# Shaping a minibinder for SecB

The target is the protein-export chaperone SecB from Enterobacteriaceae.

Target sequence: MKFSLSSMWVDSFSLTPTTKPNETGEEFTMNVESAVDFNSVNKSEFRFSISIKLHKNERFIFNACQMAIVKFDKEMSEEEAQKTVSTADAAQYLYPYLRAFVISTLRLAGYNNVNLPVVIFQ

Starting binder: QDPLAERIPFSASAELLPPRPGDPFNERRVVLRLNFTGEKDPEHVGRTPAYRERFEAARARADELNAAR

Predicted complex (target, then binder):
């Protein structure tokens, strides 16, 4: 059984310049969350999401949430879906898109030297 | 165990969140939360043995939560 990405969007983002220190005082603190949300009405569709909070120490706080609708070629029971779809899969599929969005948006806003991990889900 | 990996301030965890109000997709959620802190070279953080161990533990926990409902 295979799934496909049918649509993809950045649901929300914010960039807040700040002089506040982050939690550790290191150059960056980065929190990434992912989720899989089930659709009880259309059991062939799921929503993947991945979110980031990136705090460059004393420079900015960036938040973003990337989402995608995922469709299977047939409906699945909730039990079958839980065996087939995981939050790690959502993160693995969406992280490259989120990373590109964050780096590109920060660069356009004048923050040119932001590097994020290329691979964080293996 | 990699002793340098014990100094890398990151974590990975999984938790079950309640559905969000008014969201037709959000009847059940399992959230994988990964934290990265203190890396001077973030391009390689995902390839360290310490990260891999913590990630695999969080993945296993997320799979348990998904199965338990």
């Amino acid at each position: 059984m295979k799934f496909s990405l049918s649509s993809m969007w950045v649901d929300s983002f914010s960039l807040t310049p700040t002089t506040k220190p982050n939690e550790t005082g290191e150059e960056f603190t980065m929190n990434v969350e992912s989720a899989v949300d089930f659709n009880s009405v259309n059991k062939s569709e799921f929503r993947f999401s991945i979110s980031i909070k990136l705090h460059k120490n004393e420079r900015f706080i960036f938040n973003a949430c990337q989402m995608a609708i995922v469709k299977f070629d047939k409906e699945m029971s909730e039990e079958e879906a839980q065996k087939t779809v995981s939050t790690a899969d959502a993160a693995q599929y969406l992280y490259p898109y989120l990373r590109a969005f964050v780096i590109s948006t920060l660069r356009l806003a004048g923050y040119n030297n932001v590097n994020l991990p290329v691979v964080i889900f293996q | 165990q990699d002793p340098l990996a014990e100094r890398i301030p990151f974590s990975a965890s999984a938790e079950l969140l309640p559905p969000r109000p008014g969201d037709p997709f959000n009847e059940r959620r399992v959230v994988l939360r990964l934290n990265f802190t203190g890396e001077k070279d973030p391009e390689h953080v995902g390839r360290t043995p310490a990260y891999r161990e913590r990630f695999e533990a969080a993945r296993a926990r997320a799979d348990e939560l998904n199965a338990a409902r």

All structures here are computed, so read every effect on binding as a prediction, not a measurement.

## The loops and helix around the pairing strand

Binder Arg28 sits in a loop, with no lasting target contact. Does Arg28Pro leave binding unchanged? No, predicted binding rises sharply, and this variant becomes the current lead. Proline makes no steady contact either, so it may act by stiffening the approach to the binder strand that pairs with SecB.

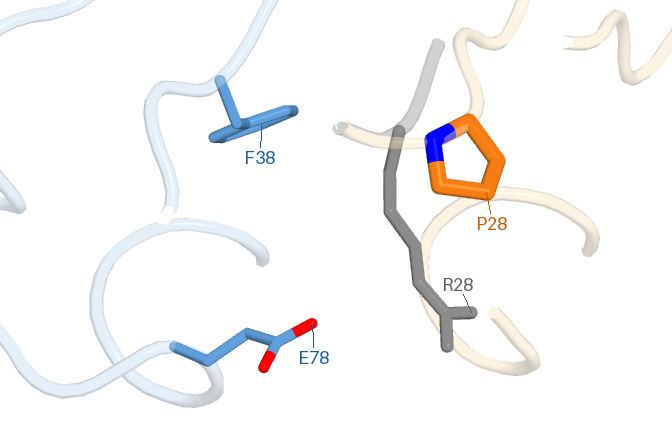
Arg28Pro near target Phe38 and Glu78, with the old side chain gray, the new one orange and target residues blue. Dashes in these pictures mark polar contacts in a single prediction; some don't hold up in repeat predictions, and the text doesn't count them.

Next door, binder Glu27 rests against target Phe38 and Ser40. In which direction does Glu27Phe push binding? Downward, the models predict. The ring keeps both neighbors and adds target Glu78, but binder Asn66 loses its hydrogen bond to target Thr87. This partly polar spot may suit a hydrophobic ring poorly.

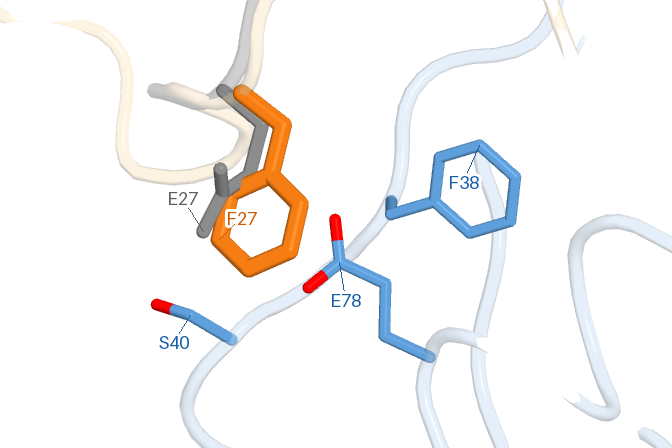
Glu27Phe with target Phe38, Ser40 and Glu78.

Binder loop residue Lys40 has no steady partner, while Phe55, in the second helix, meets target Phe121 and Gln122. Suppose Lys40Gly + Phe55Leu were introduced: what would happen to binding? It is predicted to improve, and both mutations carry forward. Leucine keeps the same neighbors, the Gly40 backbone bonds to target Lys56, and binder Glu43 pairs backbones with target Asn115. Glycine's flexibility may let the loop settle, though either mutation could be responsible.

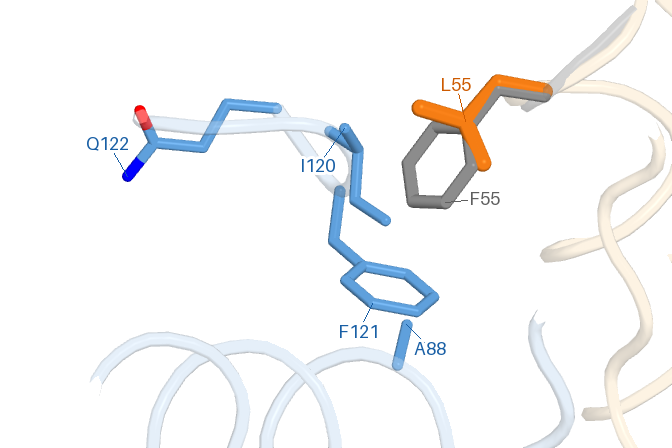
Phe55Leu with target Ile120, Phe121 and Gln122.

Binder Phe25 reaches from a loop into a target patch that includes Asp37, Phe38, Phe46, Arg47 and Ile69; strand residue Val30 skims target Ser34 to Val36 and Thr87. In what direction, if any, would Phe25Tyr + Val30Tyr move binding? Steeply downward, by prediction. Tyr25 keeps the patch and hydrogen-bonds to target Glu45, while Tyr30 makes little contact. Their extra bulk may disturb the fit, as binder Leu32 leaves target Ala88.

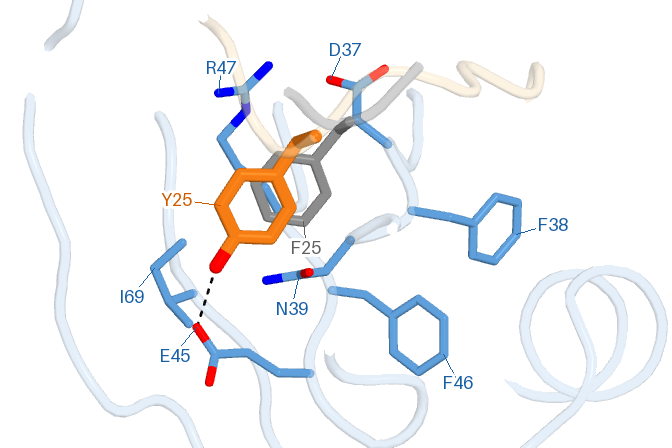
Phe25Tyr with target Phe38, Glu45, Phe46 and Arg47.

## The pairing strand and its neighbors

Binder Leu32 pairs backbones with target Ser34 and leans on target Ala88 and Phe121; loop residue Pro42 touches target Phe28. Does the Leu32Val + Pro42Ala variant bind more tightly than the current lead? No, it is predicted to bind less tightly. Val32 stays paired but trades its side-chain partners for target Thr87. Ala42 keeps its contact, yet its loop loses hydrogen bonds to target Lys56 and Asn115. Shorter reach and a looser loop could both contribute.

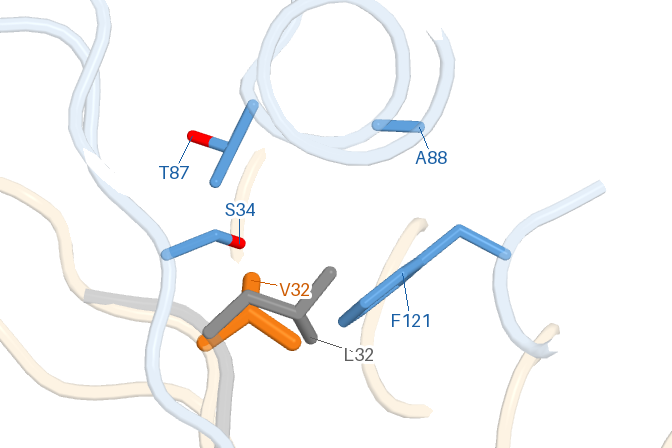
Leu32Val with target Ser34, Thr87, Ala88 and Phe121.

The binder's own Arg47, in a loop, grazes target Val119, and its helical Arg59 touches target Ala88 and forms a salt bridge with target Asp89. Does Arg47Trp + Arg59Phe leave binding unchanged? Yes, predicted binding is about the same, so the current lead stays. Trp47 finds no stable partner, while Phe59 meets target Ala88 and Phe121, perhaps offsetting the lost salt bridge.

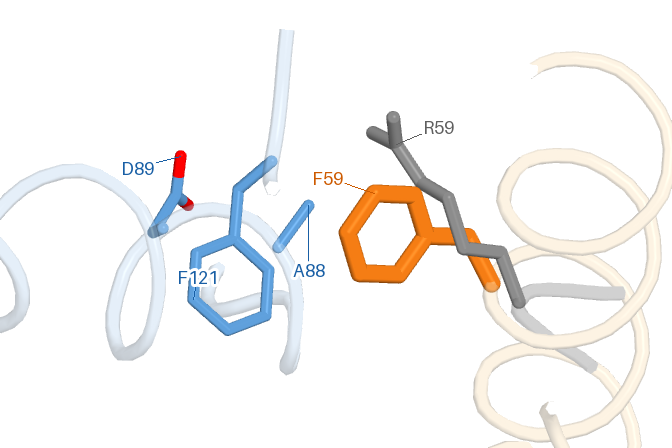
Arg59Phe with target Ala88, Asp89 and Phe121.

Binder Leu34 pairs backbones with target Val32 and nestles against target Ile120 and Phe121; helical Ala67 brushes target Gln82. In which direction does Leu34Phe + Ala67Gly push binding? Downward, in the models. Phe34 stays paired, but its side chain exchanges target Ile120 for Val32, and binder Leu32 loses target Phe121. Gly67 keeps its faint contact. The ring may crowd its neighbor, and glycine may weaken the helix.

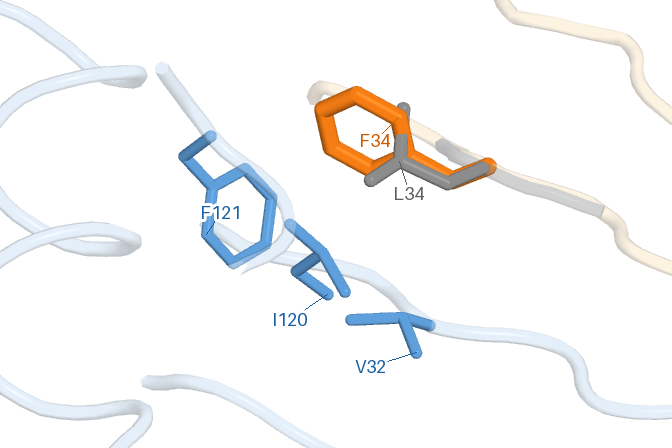
Leu34Phe with target Val32, Ile120 and Phe121.

Earlier in the strand, binder Arg29 forms a salt bridge with target Asp37. Suppose Arg29Thr + Leu34Phe were introduced, again replacing the leucine beside target Ile120 and Phe121: what would happen? Binding is expected to weaken greatly. Thr29 hydrogen-bonds to the aspartate, and Phe34 keeps leucine's contacts while adding packing against target Val32. Losing the charge pair plausibly compounds a cost from the ring.

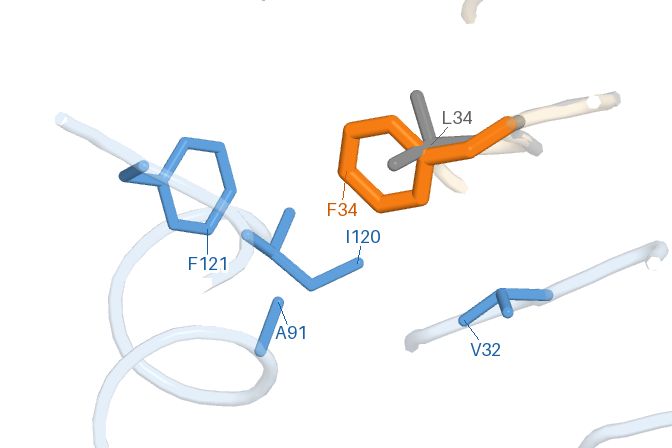
Leu34Phe with target Val32, Ala91, Ile120 and Phe121.

Binder Gly40 bonds through its backbone to target Lys56, and Leu34 still lies against target Ile120 and Phe121. In what direction, if any, would Leu34Phe + Gly40Ser move binding? The prediction points downward. Phe34 adds packing with target Val32 and Ala91, but Ser40 loses the bond and binder Leu32 parts from target Phe121. Suspicion falls on the recurring Phe34, although it has not been tested alone.

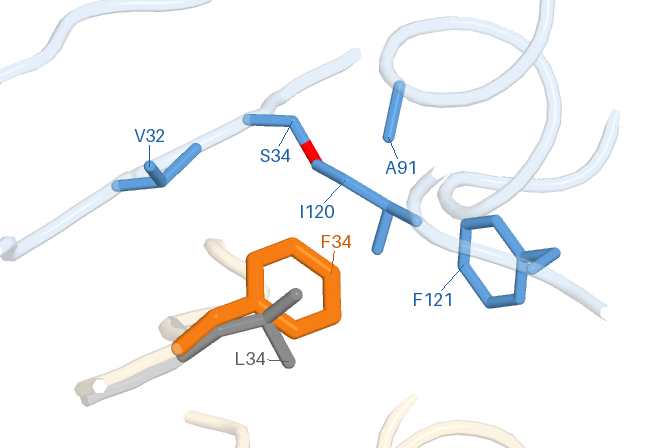
Leu34Phe with target Val32, Ser34, Ala91, Ile120 and Phe121.

## The loop beside target Arg47, and the adjoining strand

Binder loop residue Asp23 forms a salt bridge with target Arg47. Does the Asp23Trp variant bind more tightly than the current lead? No, about as tightly in the models, and it is not kept. Tryptophan lies against target Val41, and binder Pro24 gains backbone bonding to target Ser40, which may compensate for the missing bridge.

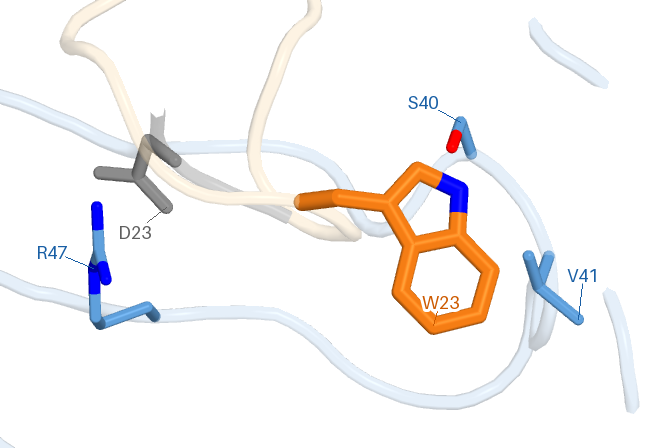
Asp23Trp with target Ser40, Val41 and Arg47.

Binder Phe25 covers the patch around target Phe46, while Leu34 meets target Ile120 and Phe121. Does Phe25Ser + Leu34Phe leave binding unchanged? No, predicted binding falls a long way. Serine only grazes target Phe38 and Ser40, Phe34 loses target Ile120, and binder Arg29 loses its salt bridge. Vacating the patch probably explains much of the drop.

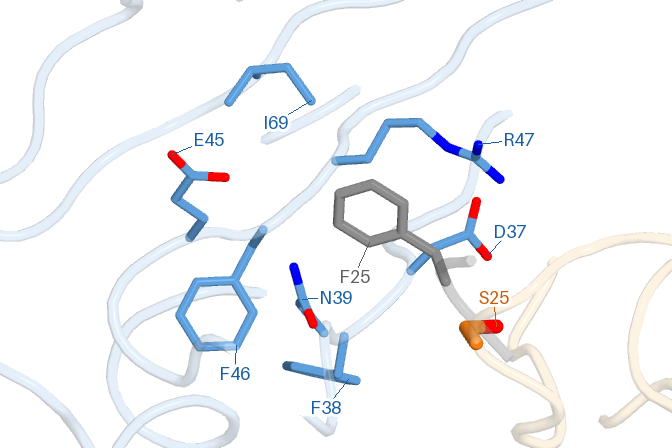
Phe25Ser with target Asp37, Phe38, Phe46 and Ile69.

Binder Leu32, in the strand, and Glu43, in the following loop, make backbone hydrogen bonds to target Ser34 and Asn115 respectively. In which direction does Leu32Pro + Glu43Asn push binding? Far downward, by prediction. The binder cannot be placed reliably, so its new contacts are unknown. Proline lacks an amide hydrogen and fits strands poorly, making broken pairing a reasonable guess.

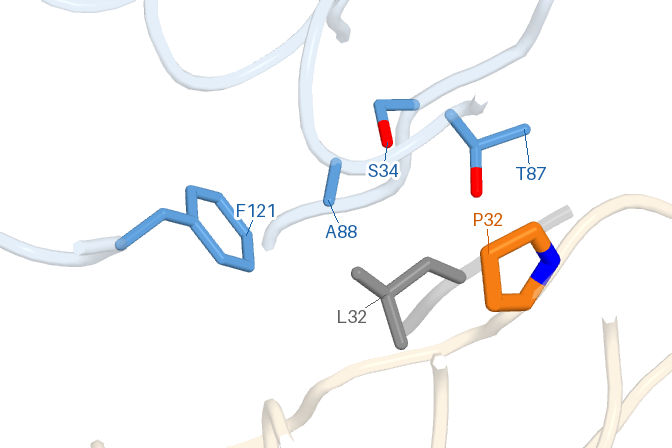
Leu32Pro with target Ser34, Thr87, Ala88 and Phe121.

## Both ends of the pairing strand

Binder loop residue Glu39 lies against the similarly charged target Glu27, and Glu43 touches target Asn115 and Leu116. Suppose Glu39Pro + Glu43Ala were introduced: what would happen to binding? It is expected to improve, and both mutations join the current lead. Pro39 only brushes target Glu26 to Phe28, Ala43 keeps its packing without the backbone bond, and binder Thr37 gains a hydrogen bond to target Thr24. Relief of charge repulsion is a plausible cause, though neither mutation is isolated.

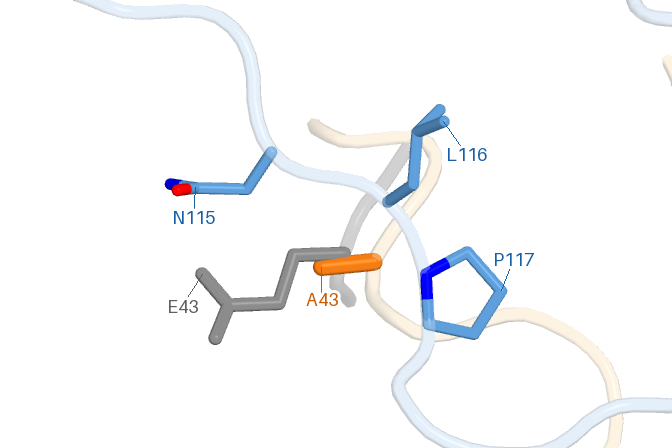
Glu43Ala with target Asn115, Leu116 and Pro117.

Binder Leu4, in the first helix, has no lasting target contact, and Pro28 just reaches target Phe38. In what direction, if any, would Leu4Ala + Pro28Arg move binding? Downward, as computed. Neither new residue holds on to the target, so contacts explain little, but the result agrees with proline helping to shape this loop.

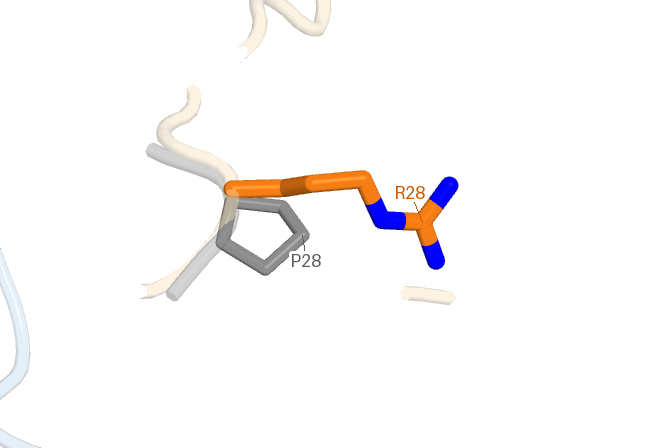
Pro28Arg, with no target residue near enough to draw.

Binder Phe25 occupies its patch around target Phe46, and helical Arg52 lightly touches target Gln122. Does the Phe25Trp + Arg52Ser variant bind more tightly than the current lead? No, less tightly, the models say. Trp25 keeps the patch and adds target Glu45, Ser52 has no steady contact, and binder Tyr51 stops packing against target Ile120. Either an oversized ring or a shifted helix could be at fault.

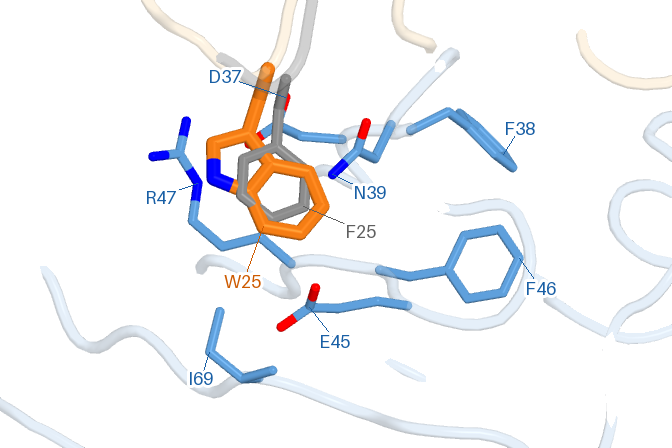
Phe25Trp with target Phe38, Glu45, Phe46 and Ile69.

Binder strand residue Phe36 meets target Met30 through both backbone and side chain, while Pro39 skims target Glu26 to Phe28. Does Phe36Tyr + Pro39Asp leave binding unchanged? No, predicted binding goes down. Tyr36 preserves its contacts, but Asp39 puts negative charge near target Glu26. Repulsion seems likely, as with glutamate here, though the added hydroxyl may also matter.

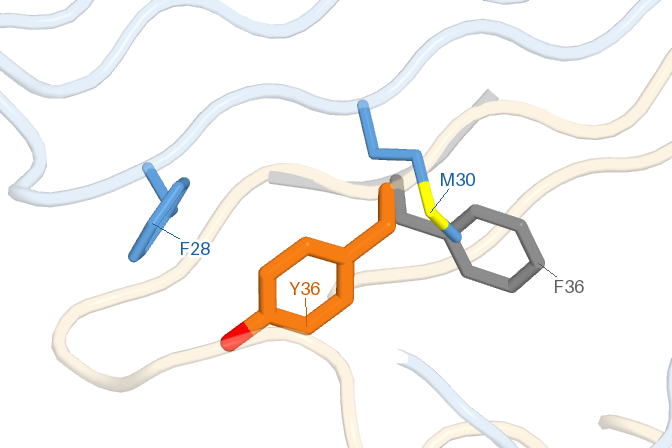
Phe36Tyr with target Phe28 and Met30.

At the strand's other end, binder Arg29 pairs with target Asp37. In which direction does Arg29Leu push binding? Downward, according to the prediction. Leucine rests on target Ala35 and cannot form the salt bridge. As with threonine here, a neutral contact appears to be a poor substitute for positive charge.

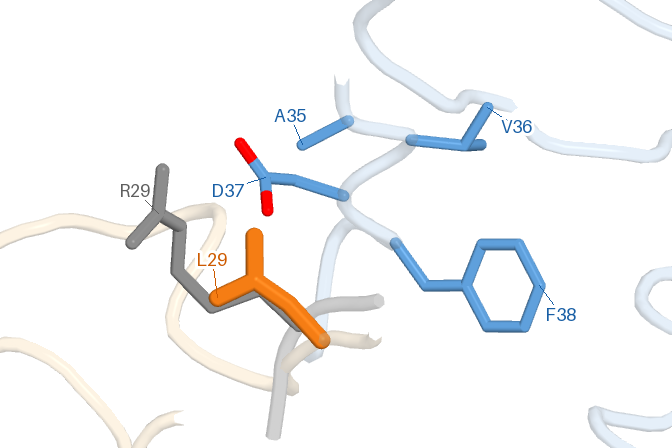
Arg29Leu with target Ala35, Val36, Asp37 and Phe38.

Binder loop residue Arg20 forms a salt bridge with target Asp37 close to target Arg47, and binder Phe25 touches both. Suppose Arg20Trp + Phe25Arg were introduced: what would happen to binding? It is predicted to weaken severely. Trp20 touches the aspartate without a charge pair, while Arg25 leaves the patch for target Ser40 and a salt bridge with target Glu78. That bridge apparently cannot repay the combined losses.

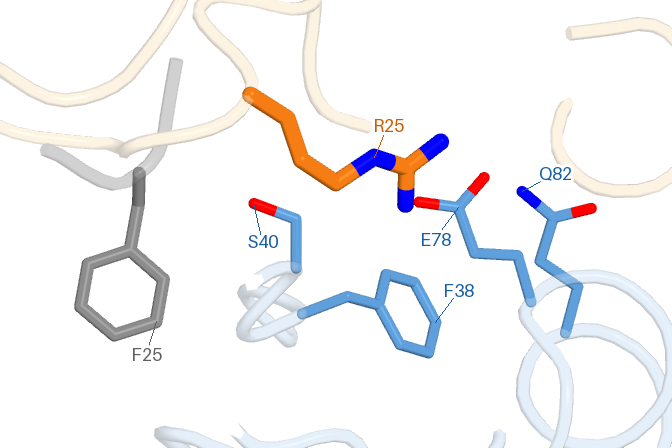
Phe25Arg, with the old binder overlaid on the new pose, near target Phe38, Ser40, Glu78 and Gln82.

## The whole interface

The best variant carries Arg28Pro + Glu39Pro + Lys40Gly + Glu43Ala + Phe55Leu. Its interface is modeled with confidence, and it is predicted to bind far better than the start.

Its sequence: QDPLAERIPFSASAELLPPRPGDPFNEPRVVLRLNFTGPGDPAHVGRTPAYRERLEAARARADELNAAR

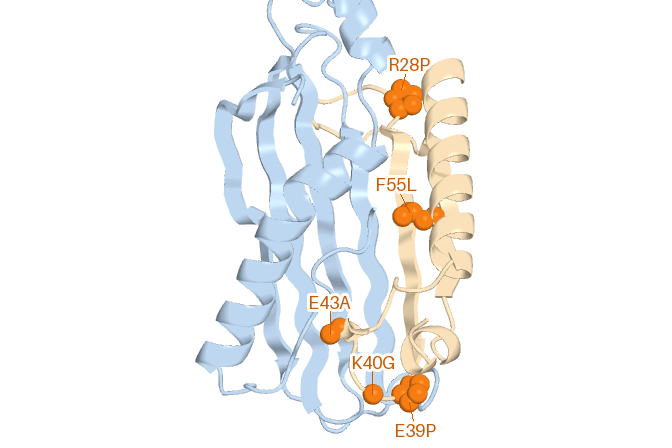
The final complex, with the target pale blue, the binder pale orange and side chains that differ from the start as orange spheres.

The predictions favor a binder strand, from Val30 to Gly38, that pairs its backbone with SecB and presents leucines at 32 and 34 to the surface around target Phe121. They favor phenylalanine at binder position 25 for the patch around target Phe46, and positive charge at 29 facing target Asp37. In the binder's loops, proline at 28 has the clearest support; proline at 39, glycine at 40 and alanine at 43 are favored within paired mutations, as is leucine at helix position 55.

The models argue against phenylalanine at binder position 27 and neutral residues at 29. Less certainly, because these mutations come in pairs, they also disfavor negative charge at 39, valine or proline at 32, aromatic rings at 30 or 34, and smaller, larger or charged replacements for Phe25.